Interviewer: The site's most distinctive residue is a tryptophan, set in a helix among acidic side chains. It belongs to a bacterial DUF1415 domain-containing protein, shown here possibly as a single domain: MVVGLNLCPFSHNVIAQDQVYYAICDATIDAQLKQFYVNELQRLLGANENDVATSLLMFTRGLEEFDDYLDLLDWFQQLLEKAELTEHVQLASFHPQYQFEGVAANDLSHFTNRSPYPTIHLLRQDQMTKALAHVLDPKKIYIDNIKTLNKLGRQQVEALCPWGK

The starting binder is an antibody Fv, with a heavy chain (HC) and a light chain (LC): VH: EVQLVESGGGLVQPGGSLRLSCAASGFTFSKATIHWVRQAPGKGLEWVAYIYIREGETSYADSVKGRFTISADTSKNTAYLQMNSLRAEDTAVYYCARARGTYGPYGPLEYWGQGTLVTVSS VL: DIQMTQSPSSLSASVGDRVTITCRASQSITSRLAWYQQKPGKAPKLLIYSASTLQSGVPSRFSGSGSGTDFTLTISSLQPEDFATYYCQQYWDLPLTFGQGTKVEIK

The predicted pose of the binder on its target:
Amino acid sequence: MVVGLNLCPFSHNVIAQDQVYYAICDATIDAQLKQFYVNELQRLLGANENDVATSLLMFTRGLEEFDDYLDLLDWFQQLLEKAELTEHVQLASFHPQYQFEGVAANDLSHFTNRSPYPTIHLLRQDQMTKALAHVLDPKKIYIDNIKTLNKLGRQQVEALCPWGK
Amino acid sequence: EVQLVESGGGLVQPGGSLRLSCAASGFTFSKATIHWVRQAPGKGLEWVAYIYIREGETSYADSVKGRFTISADTSKNTAYLQMNSLRAEDTAVYYCARARGTYGPYGPLEYWGQGTLVTVSS
Amino acid sequence: DIQMTQSPSSLSASVGDRVTITCRASQSITSRLAWYQQKPGKAPKLLIYSASTLQSGVPSRFSGSGSGTDFTLTISSLQPEDFATYYCQQYWDLPLTFGQGTKVEIK
């Protein structure tokens, strides 16, 4: 959905160059979740950015509730902070029932971050800076994404994103 | 509705023992982190111990280490604080509290019980 | 151990006043900081977590700011029910530690 609607210029370029690493986790035990996350951080930071520009950590079990997913995301952020890696990696969040805080539950803007599975996107800080350096108005990306969703309307957006409701 | 109810406080002599209970309801107890926090009369808050029930992880403040033991019984949705070798400085209101969230052991303390008074005096 | 130092230890204010309480950590705690309100004879109540995130059900006149070592709790327009003692607490590292408290009294 995001690439097909041109909602994220970084995603479009990286996917076209086959530079996304997809990692799947079906663990539900904290120690296994932590080990998976640490392993994928090490993979990303140890790889050449031309081979692995970014990673998607996809969770197939135990995070169906959005609040549980947000708790995991906060824990992973804390782990990133304790490892002193926040200058190198940032986390972006995706979930089938994603909702922006303070936005009406039926607002179409939520679909920008809805995904088939609960997903944590590992982004390199320097690649995000490079991608945004060529954008004259970074807010325009967000505004254009909302305009695209509104032009399509709810029925068509829901058809493109059947997992999102 | 989340509820935490402490019991088991009372008057005890120095060197004595007491077991506090924290009965929990309104949330999935087996995934929670339960803390004990105490407050001496007229004083501030002091963290005592936690149990991260999902992983069985515990930790204690230095002031109680070796004397206090925190535990949980998931069949009864109840946490316990076993207090041994009690001292006058252990006199306080003891609160149990549930940490926010279901992952990691350190959260802000989102829900609190009403407390139970422990008095250690001759 | 991470020491949490609050300022002031007490203050007097009138209904409608803007109240500011500060909390300093002895080392960086990032944003792993909570604020609690406690009224006499009652348990503490969580107001703010992650330095600036308002707990559900807490009035919007409460706000928090800061990161690293210096944090602020602000009450934009003090109400009669806000006279209480306020505590900051770090949850970055063990042992978990609280500030000594700030008592807010009616002027």
């Amino acid at each position: 959905m995001v690439v097909g609607l041109n909602l994220c210029p970084f995603s479009h370029n990286v996917i076209a160059q086959d530079q996304v690493y997809y990692a799947i986790c079906d663990a539900t035990i904290d120690a296994q979740l932590k080990q998976f996350y640490v392993n994928e951080l090490q993979r990303l930071l140890g790889a050449n950015e031309n081979d692995v520009a970014t990673s998607l950590l996809m969770f197939t079990r135990g995070l169906e509730e959005f609040d549980d997913y947000l708790d995991l995301l906060d824990w992973f952020q804390q782990l990133l902070e304790k490892a002193e890696l926040t200058e190198h990696v940032q986390l972006a969040s995706f979930h089938p029932q994603y909702q922006f805080e303070g936005v009406a539950a039926n607002d179409l803007s939520h679909f920008t971050n809805r995904s088939p599975y609960p997903t944590i996107h590992l982004l390199r800080q320097d690649q995000m800076t490079k991608a945004l350096a060529h954008v004259l108005d970074p807010k325009k990306i967000y505004i254009d994404n909302i305009k695209t969703l509104n032009k399509l309307g709810r029925q068509q957006v829901e058809a493109l994103c059947p997992w999102g409701k | 509705e989340v509820q935490l109810v402490e019991s088991g406080g009372g008057l005890v002599q120095p060197g004595g023992s007491l077991r506090l209970s924290c009965a929990a309801s309104g949330f999935t107890f087996s995934k929670a982190t339960i803390h004990w926090v105490r407050q001496a009369p007229g004083k501030g808050l002091e963290w005592v111990a936690y149990i991260y029930i999902r992983e069985g992880e515990t930790s204690y403040a230095d002031s109680v280490k070796g004397r206090f033991t925190i535990s949980a019984d998931t069949s009864k949705n109840t946490a316990y604080l076993q207090m041994n070798s009690l001292r006058a400085e252990d006199t306080a209101v003891y609160y149990c509290a549930r940490a926010r969230g279901t992952y990691g052991p350190y959260g802000p303390l989102e829900y609190w019980g009403q407390g139970t008074l422990v008095t250690v005096s001759s | 151990d991470i020491q949490m130092t609050q300022s002031p230890s007490s203050l007097s204010a009138s209904v409608g006043d803007r109240v500011t309480i500060t909390c300093r950590a002895s080392q960086s705690i990032t944003s792993r900081l909570a604020w609690y309100q406690q009224k006499p004879g009652k348990a503490p109540k969580l107001l703010i977590y992650s330095a600036s995130t308002l707990q559900s059900g807490v009035p919007s006149r409460f706000s928090g700011s800061g990161s690293g070592t210096d944090f602020t709790l602000t009450i934009s327009s003090l109400q009669p029910e806000d006279f209480a003692t306020y505590y900051c607490q770090q949850y970055w590292d063990l042992p978990l530690t609280f500030g000594q408290g700030t008592k807010v009294e009616i002027k």

How do they meet?

Designer: Every structure and binding effect here is computed by a predictive model, not measured. Numbering is sequential along each chain, and residues without HC or LC are the target's. That tryptophan is W75, and HC Y103 in CDR-H3 rests against it, along with L33, L63, D71 and L72. CDR-H2 gathers around D30, while the LC loops meet D74, Q78, E81 and K82.

Interviewer: What happens with HC E55→Y, LC T30→S and LC S31→K?

Designer: Predicted affinity is far lower, and the model cannot place the antibody reliably. HC E55 in CDR-H2 normally hydrogen-bonds to D30's backbone, despite their like charges. In CDR-L1, LC T30 bonds to E81, while LC S31 has no stable partner. Disturbing either bond might matter.

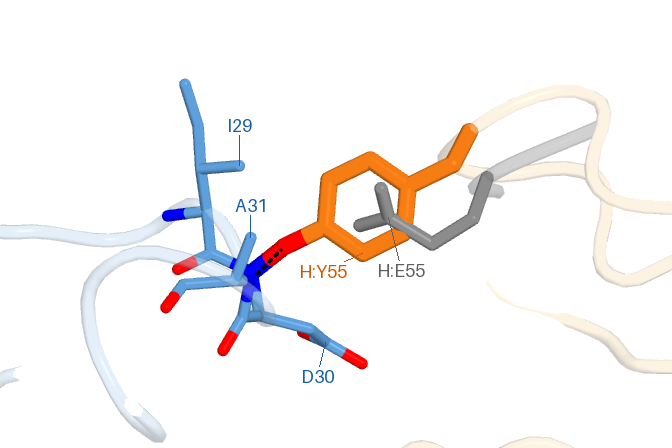
HC E55→Y beside target I29, D30 and A31, with the old side chain gray, the new one orange and target residues blue. The close-ups each come from a single predicted structure, whose polar contacts are dashed; the description keeps to bonds found in a majority of the models.

Interviewer: And HC E55→W, LC T30→F and LC D93→T?

Designer: This variant is predicted to bind much more weakly, with no dependable pose. Phenylalanine cannot make LC T30's hydrogen bond, and threonine cannot replace the salt bridge from LC D93 in CDR-L3 to K82. Either loss, or tryptophan's bulk near D30, could contribute.

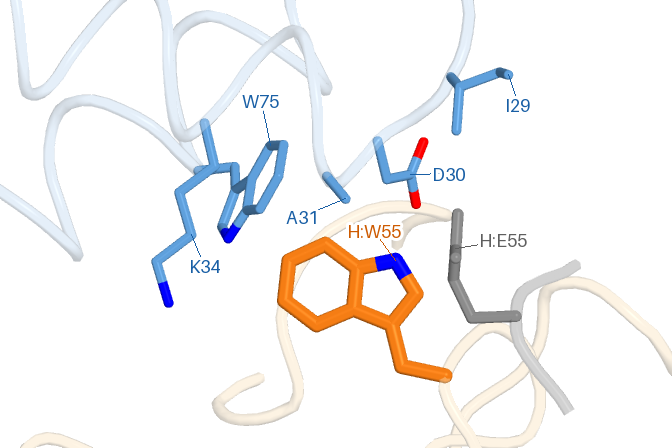
HC E55→W near target D30, A31 and W75.

Interviewer: What about HC T102→V alone?

Designer: It is predicted to improve binding and becomes the current lead. This CDR-H3 position keeps its backbone hydrogen bond to D71 and now also packs against that residue. Swapping a hydroxyl for a methyl probably gives a snugger fit, although LC R32 loses its bond to D74's backbone.

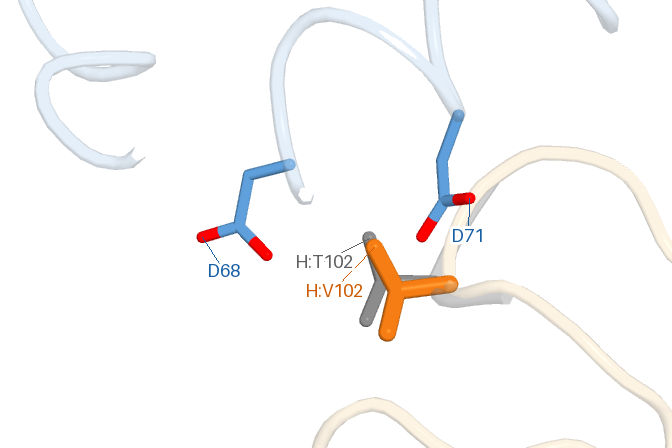
HC T102→V with target D68 and D71.

Interviewer: How do HC Y52→P, HC G104→A and LC R32→Y fare?

Designer: They are inferior by the score. Proline gives up HC Y52's hydrogen bond and packing with D30, and alanine loses HC G104's faint touch on D30 and W75. In CDR-L1, the new tyrosine bonds to E81 and Q78's backbone, but LC R32's salt bridges to D74 and E81 disappear. A neutral ring may suit that acidic patch less well.

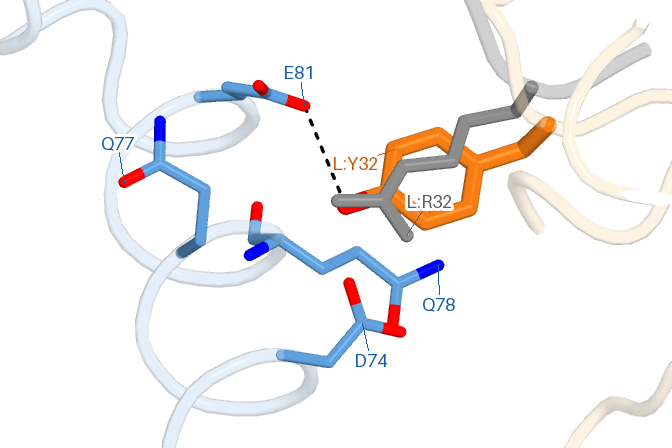
LC R32→Y among target D74, Q78 and E81.

Interviewer: Suppose the edits are HC Y52→W, HC R54→E and HC G101→S.

Designer: Predicted affinity is about unchanged, so the current lead stays. Tryptophan preserves the bonding and packing with D30. HC E54 trades a salt bridge for a like charge near D30, but bonds to its backbone and rests on I29. HC S101 leans on D71, and HC E55 shifts to A31. Gains and losses seem to cancel.

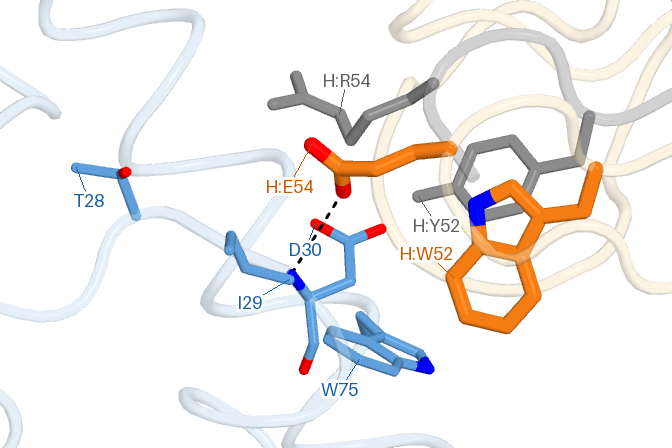
HC R54→E and HC Y52→W near target I29, D30 and W75.

Interviewer: What does HC Y103→I do by itself?

Designer: It is predicted to impair binding severely, leaving the pose uncertain. Isoleucine is hydrophobic too, but shorter and branched. It probably cannot span the surface from L33 and L63 to L72 and W75 as tyrosine does.

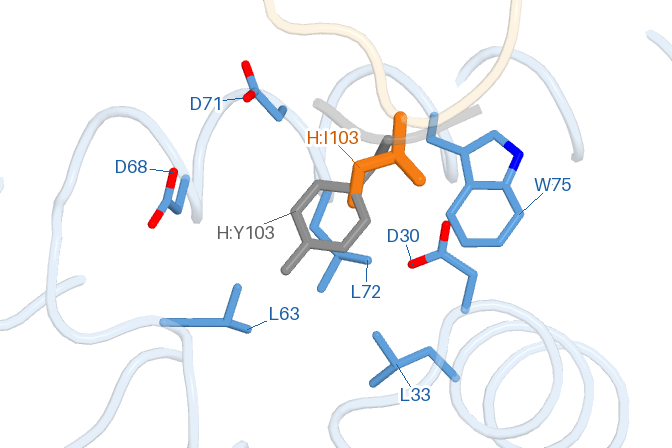
HC Y103→I amid target L33, L63, L72 and W75.

Interviewer: And HC Y103→I together with LC Y91→K and LC D93→F?

Designer: Predicted affinity again falls far below the current lead's, without a reliable pose. LC Y91 in CDR-L3 only grazes Q78 beforehand, whereas removing LC D93 takes away K82's charged partner. The isoleucine alone already causes a large drop, so little can be learned about the LC edits.

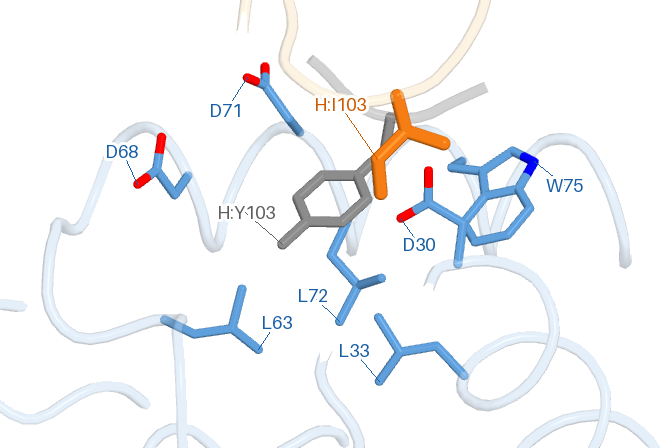
HC Y103→I with target D71, L72 and W75.

Interviewer: What comes of HC G101→R, HC Y103→F and LC R32→G?

Designer: They are predicted to diminish binding sharply, and no convincing complex emerges. Phenylalanine keeps the ring without its hydroxyl, arginine adds bulk where glycine skims D71, and LC G32 cannot form salt bridges. This doesn't establish that the hydroxyl matters.

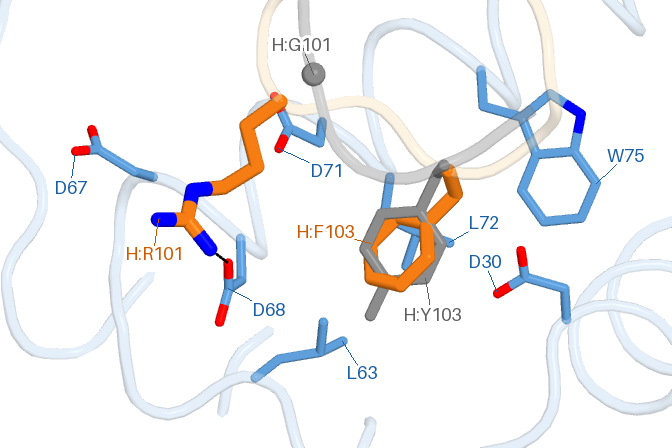
HC Y103→F and HC G101→R near target D68, D71 and W75.

Interviewer: And HC Y103→F and LC R32→G with HC G104→S?

Designer: That variant is also far inferior by the score, its placement unresolved. Serine adds a small polar group near W75. The edits shared with the previous variant are the likelier cause, since they alter both the central ring and the pairing with D74 and E81.

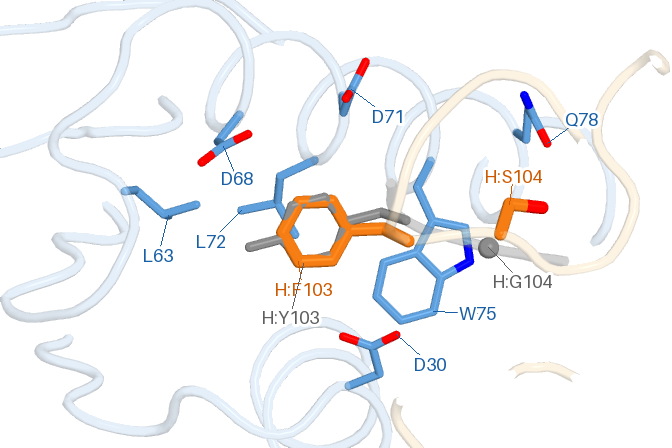
HC Y103→F and HC G104→S near target L72, W75 and Q78.

Interviewer: How about HC E55→K, LC R32→L and LC W92→G?

Designer: Binding is predicted to be much weaker, with no trustworthy pose. Lysine might seem a natural partner for D30, but any benefit is hidden. Leucine removes LC R32's charge, and glycine removes the CDR-L3 ring lying against E81 and K82.

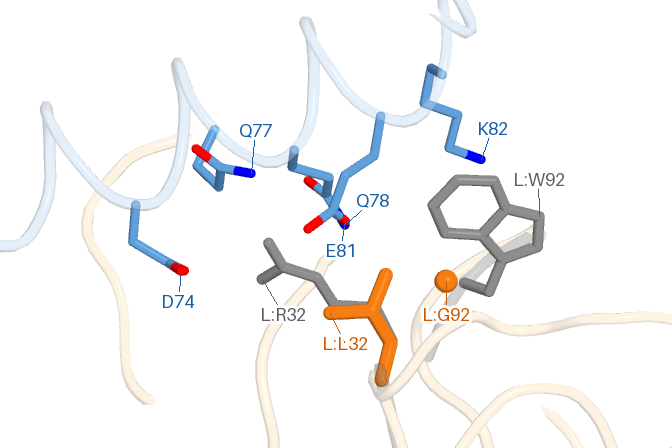
LC R32→L and LC W92→G, overlaid on the earlier design's pose, near target D74, E81 and K82.

Interviewer: What about HC Y52→F, HC G101→Y and HC Y103→M?

Designer: Predicted affinity drops steeply, and the model settles on no firm arrangement. Phenylalanine lacks HC Y52's hydroxyl for bonding to D30, and the new tyrosine may crowd D71. Flexible methionine may be a poor substitute for a flat ring against W75.

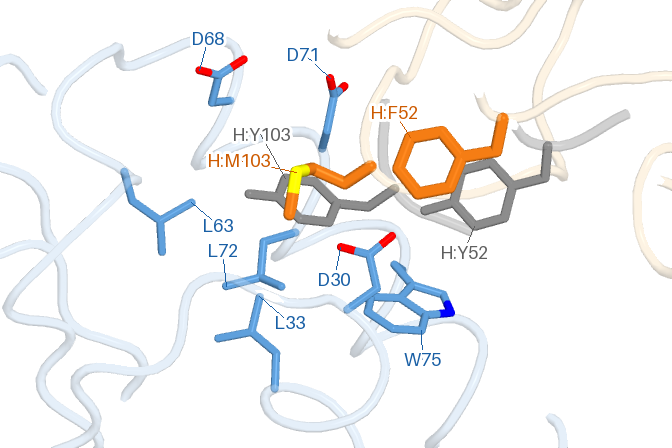
HC Y103→M and HC Y52→F near target D30, L72 and W75.

Interviewer: And HC G101→F, HC Y103→V and HC G104→R?

Designer: These are predicted to impair binding greatly, again without a credible pose. Valine offers L72 and W75 much less surface. Replacing both nearby glycines with large residues could also distort CDR-H3.

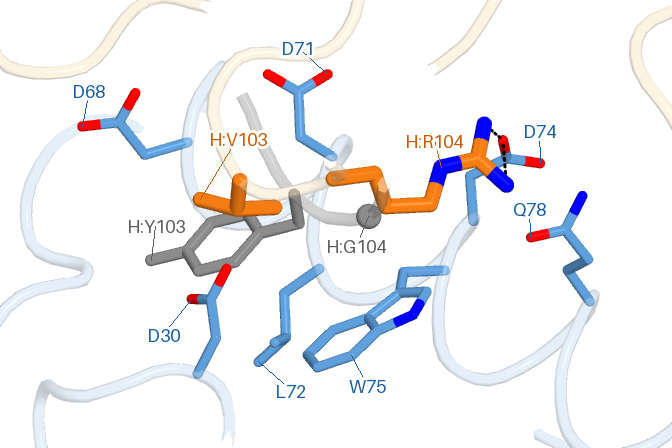
HC Y103→V and HC G104→R near target D71, W75 and Q78.

Interviewer: What happens with HC E55→L, HC Y103→W and LC R32→F?

Designer: The variant is far inferior by the score, and its docking is uncertain. Tryptophan may not fit the tyrosine's space. However, the other edits remove polar side chains facing D30, D74 and E81, so ring size cannot be singled out.

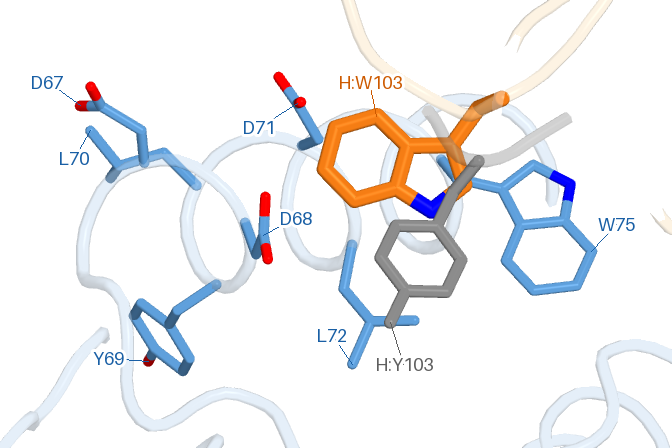
HC Y103→W, overlaid on the earlier design's pose, near target D71, L72 and W75.

Interviewer: How do HC Y52→K, HC R54→K and HC G104→S compare?

Designer: They are predicted to boost binding, and all join HC V102 in the current lead. HC K52 replaces a neutral hydrogen bond with a salt bridge to D30, HC K54 keeps that position's bridge and adds packing, and HC S104 bonds to Q78. These gains plausibly outweigh the lost bonds from HC E55 to D30's backbone and from HC V102's backbone to D71. HC Y103 also exchanges contact with L63 for D30.

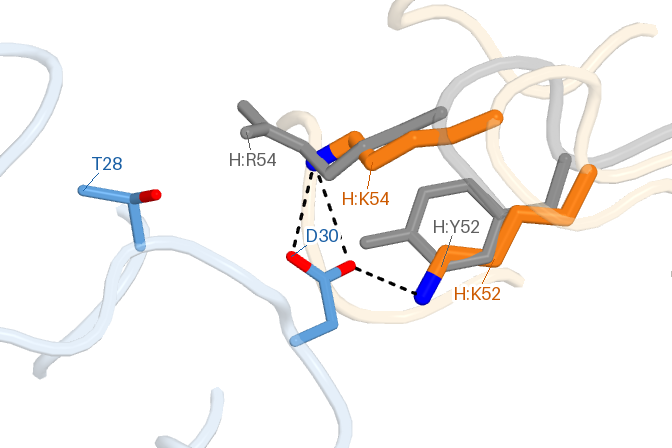
HC R54→K and HC Y52→K with target T28 and D30.

Interviewer: What does LC R32→K do alone?

Designer: Predicted affinity is lower. Lysine keeps the charge but only brushes D74, Q78 and E81, and LC T30 loses hold of E81 too. Arginine's longer reach and broad guanidinium group probably let it bridge acids that lysine cannot.

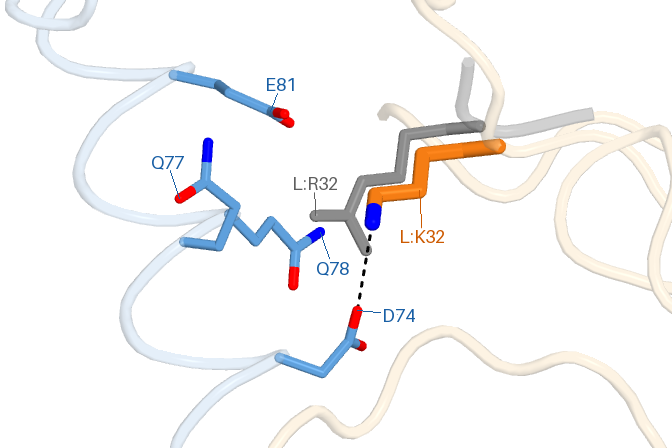
LC R32→K among target D74, Q78 and E81.

Interviewer: And HC K52→Y, HC S104→G and HC P108→E?

Designer: This variant is predicted to bind more weakly. The reversions exchange a salt bridge to D30 for a hydrogen bond and packing, and drop the bond to Q78, though the earlier contacts with D71 and L63 return. That supports keeping the lysine and serine together. HC position 108 has no lasting contact either way, so contacts cannot explain any part it plays.

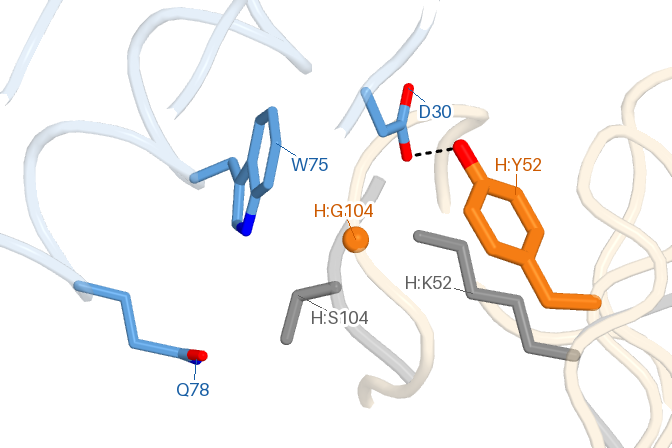
HC S104→G and HC K52→Y with target D30, W75 and Q78.

Interviewer: What about HC Y106→T, LC T30→Y and LC W92→Y?

Designer: The variant is superior by the score and becomes the current lead. HC T106 in CDR-H3 bonds to Q78, which the tyrosine merely skimmed. LC Y30 gives up a hydrogen bond to E81 but lies across E81 and T86. LC Y92 still covers E81 and K82, now bonding to E81's backbone in place of the earlier bond to K82. Meanwhile, LC Y91's backbone bonds to Q78 and HC S104 settles against W75. No single edit can take the credit.

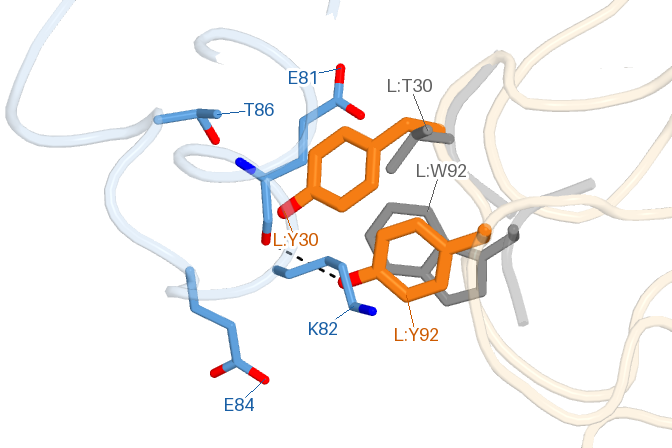
LC W92→Y and LC T30→Y near target E81, K82 and T86.

Interviewer: Which design is best overall?

Designer: That one, with a confidently modelled interface and predicted affinity far higher than the start's. It carries HC Y52→K, HC R54→K, HC T102→V, HC G104→S, HC Y106→T, LC T30→Y and LC W92→Y: VH: EVQLVESGGGLVQPGGSLRLSCAASGFTFSKATIHWVRQAPGKGLEWVAYIKIKEGETSYADSVKGRFTISADTSKNTAYLQMNSLRAEDTAVYYCARARGVYSPTGPLEYWGQGTLVTVSS VL: DIQMTQSPSSLSASVGDRVTITCRASQSIYSRLAWYQQKPGKAPKLLIYSASTLQSGVPSRFSGSGSGTDFTLTISSLQPEDFATYYCQQYYDLPLTFGQGTKVEIK

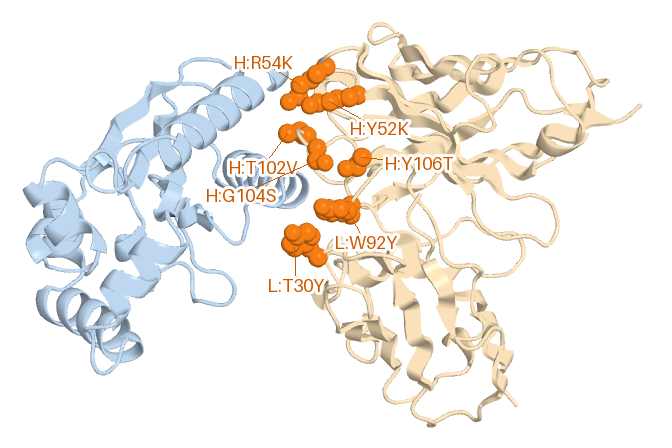
The whole final complex, with the target pale blue, the binder pale orange and side chains that differ from the start as orange spheres.

Interviewer: So what does this target want from a binder?

Designer: The predictions favor tyrosine at HC 103 against L72 and W75, with valine beside it at HC 102. They favor complementary charges around that core: lysines at HC 52 and 54 for D30, arginine at LC 32 for D74 and E81, and aspartate at LC 93 for K82. Small hydroxyl-bearing side chains at HC 104 and 106 suit Q78, and tyrosines at LC 30 and 92 cover the surface around E81. Most of these preferences come from grouped edits.

The clearest things to avoid are isoleucine at HC 103 and lysine at LC 32, though every variant replacing either residue has lower predicted affinity. So does every variant that replaces HC E55 or LC D93, or puts bulk at HC 101, but those always include other edits and warrant only caution.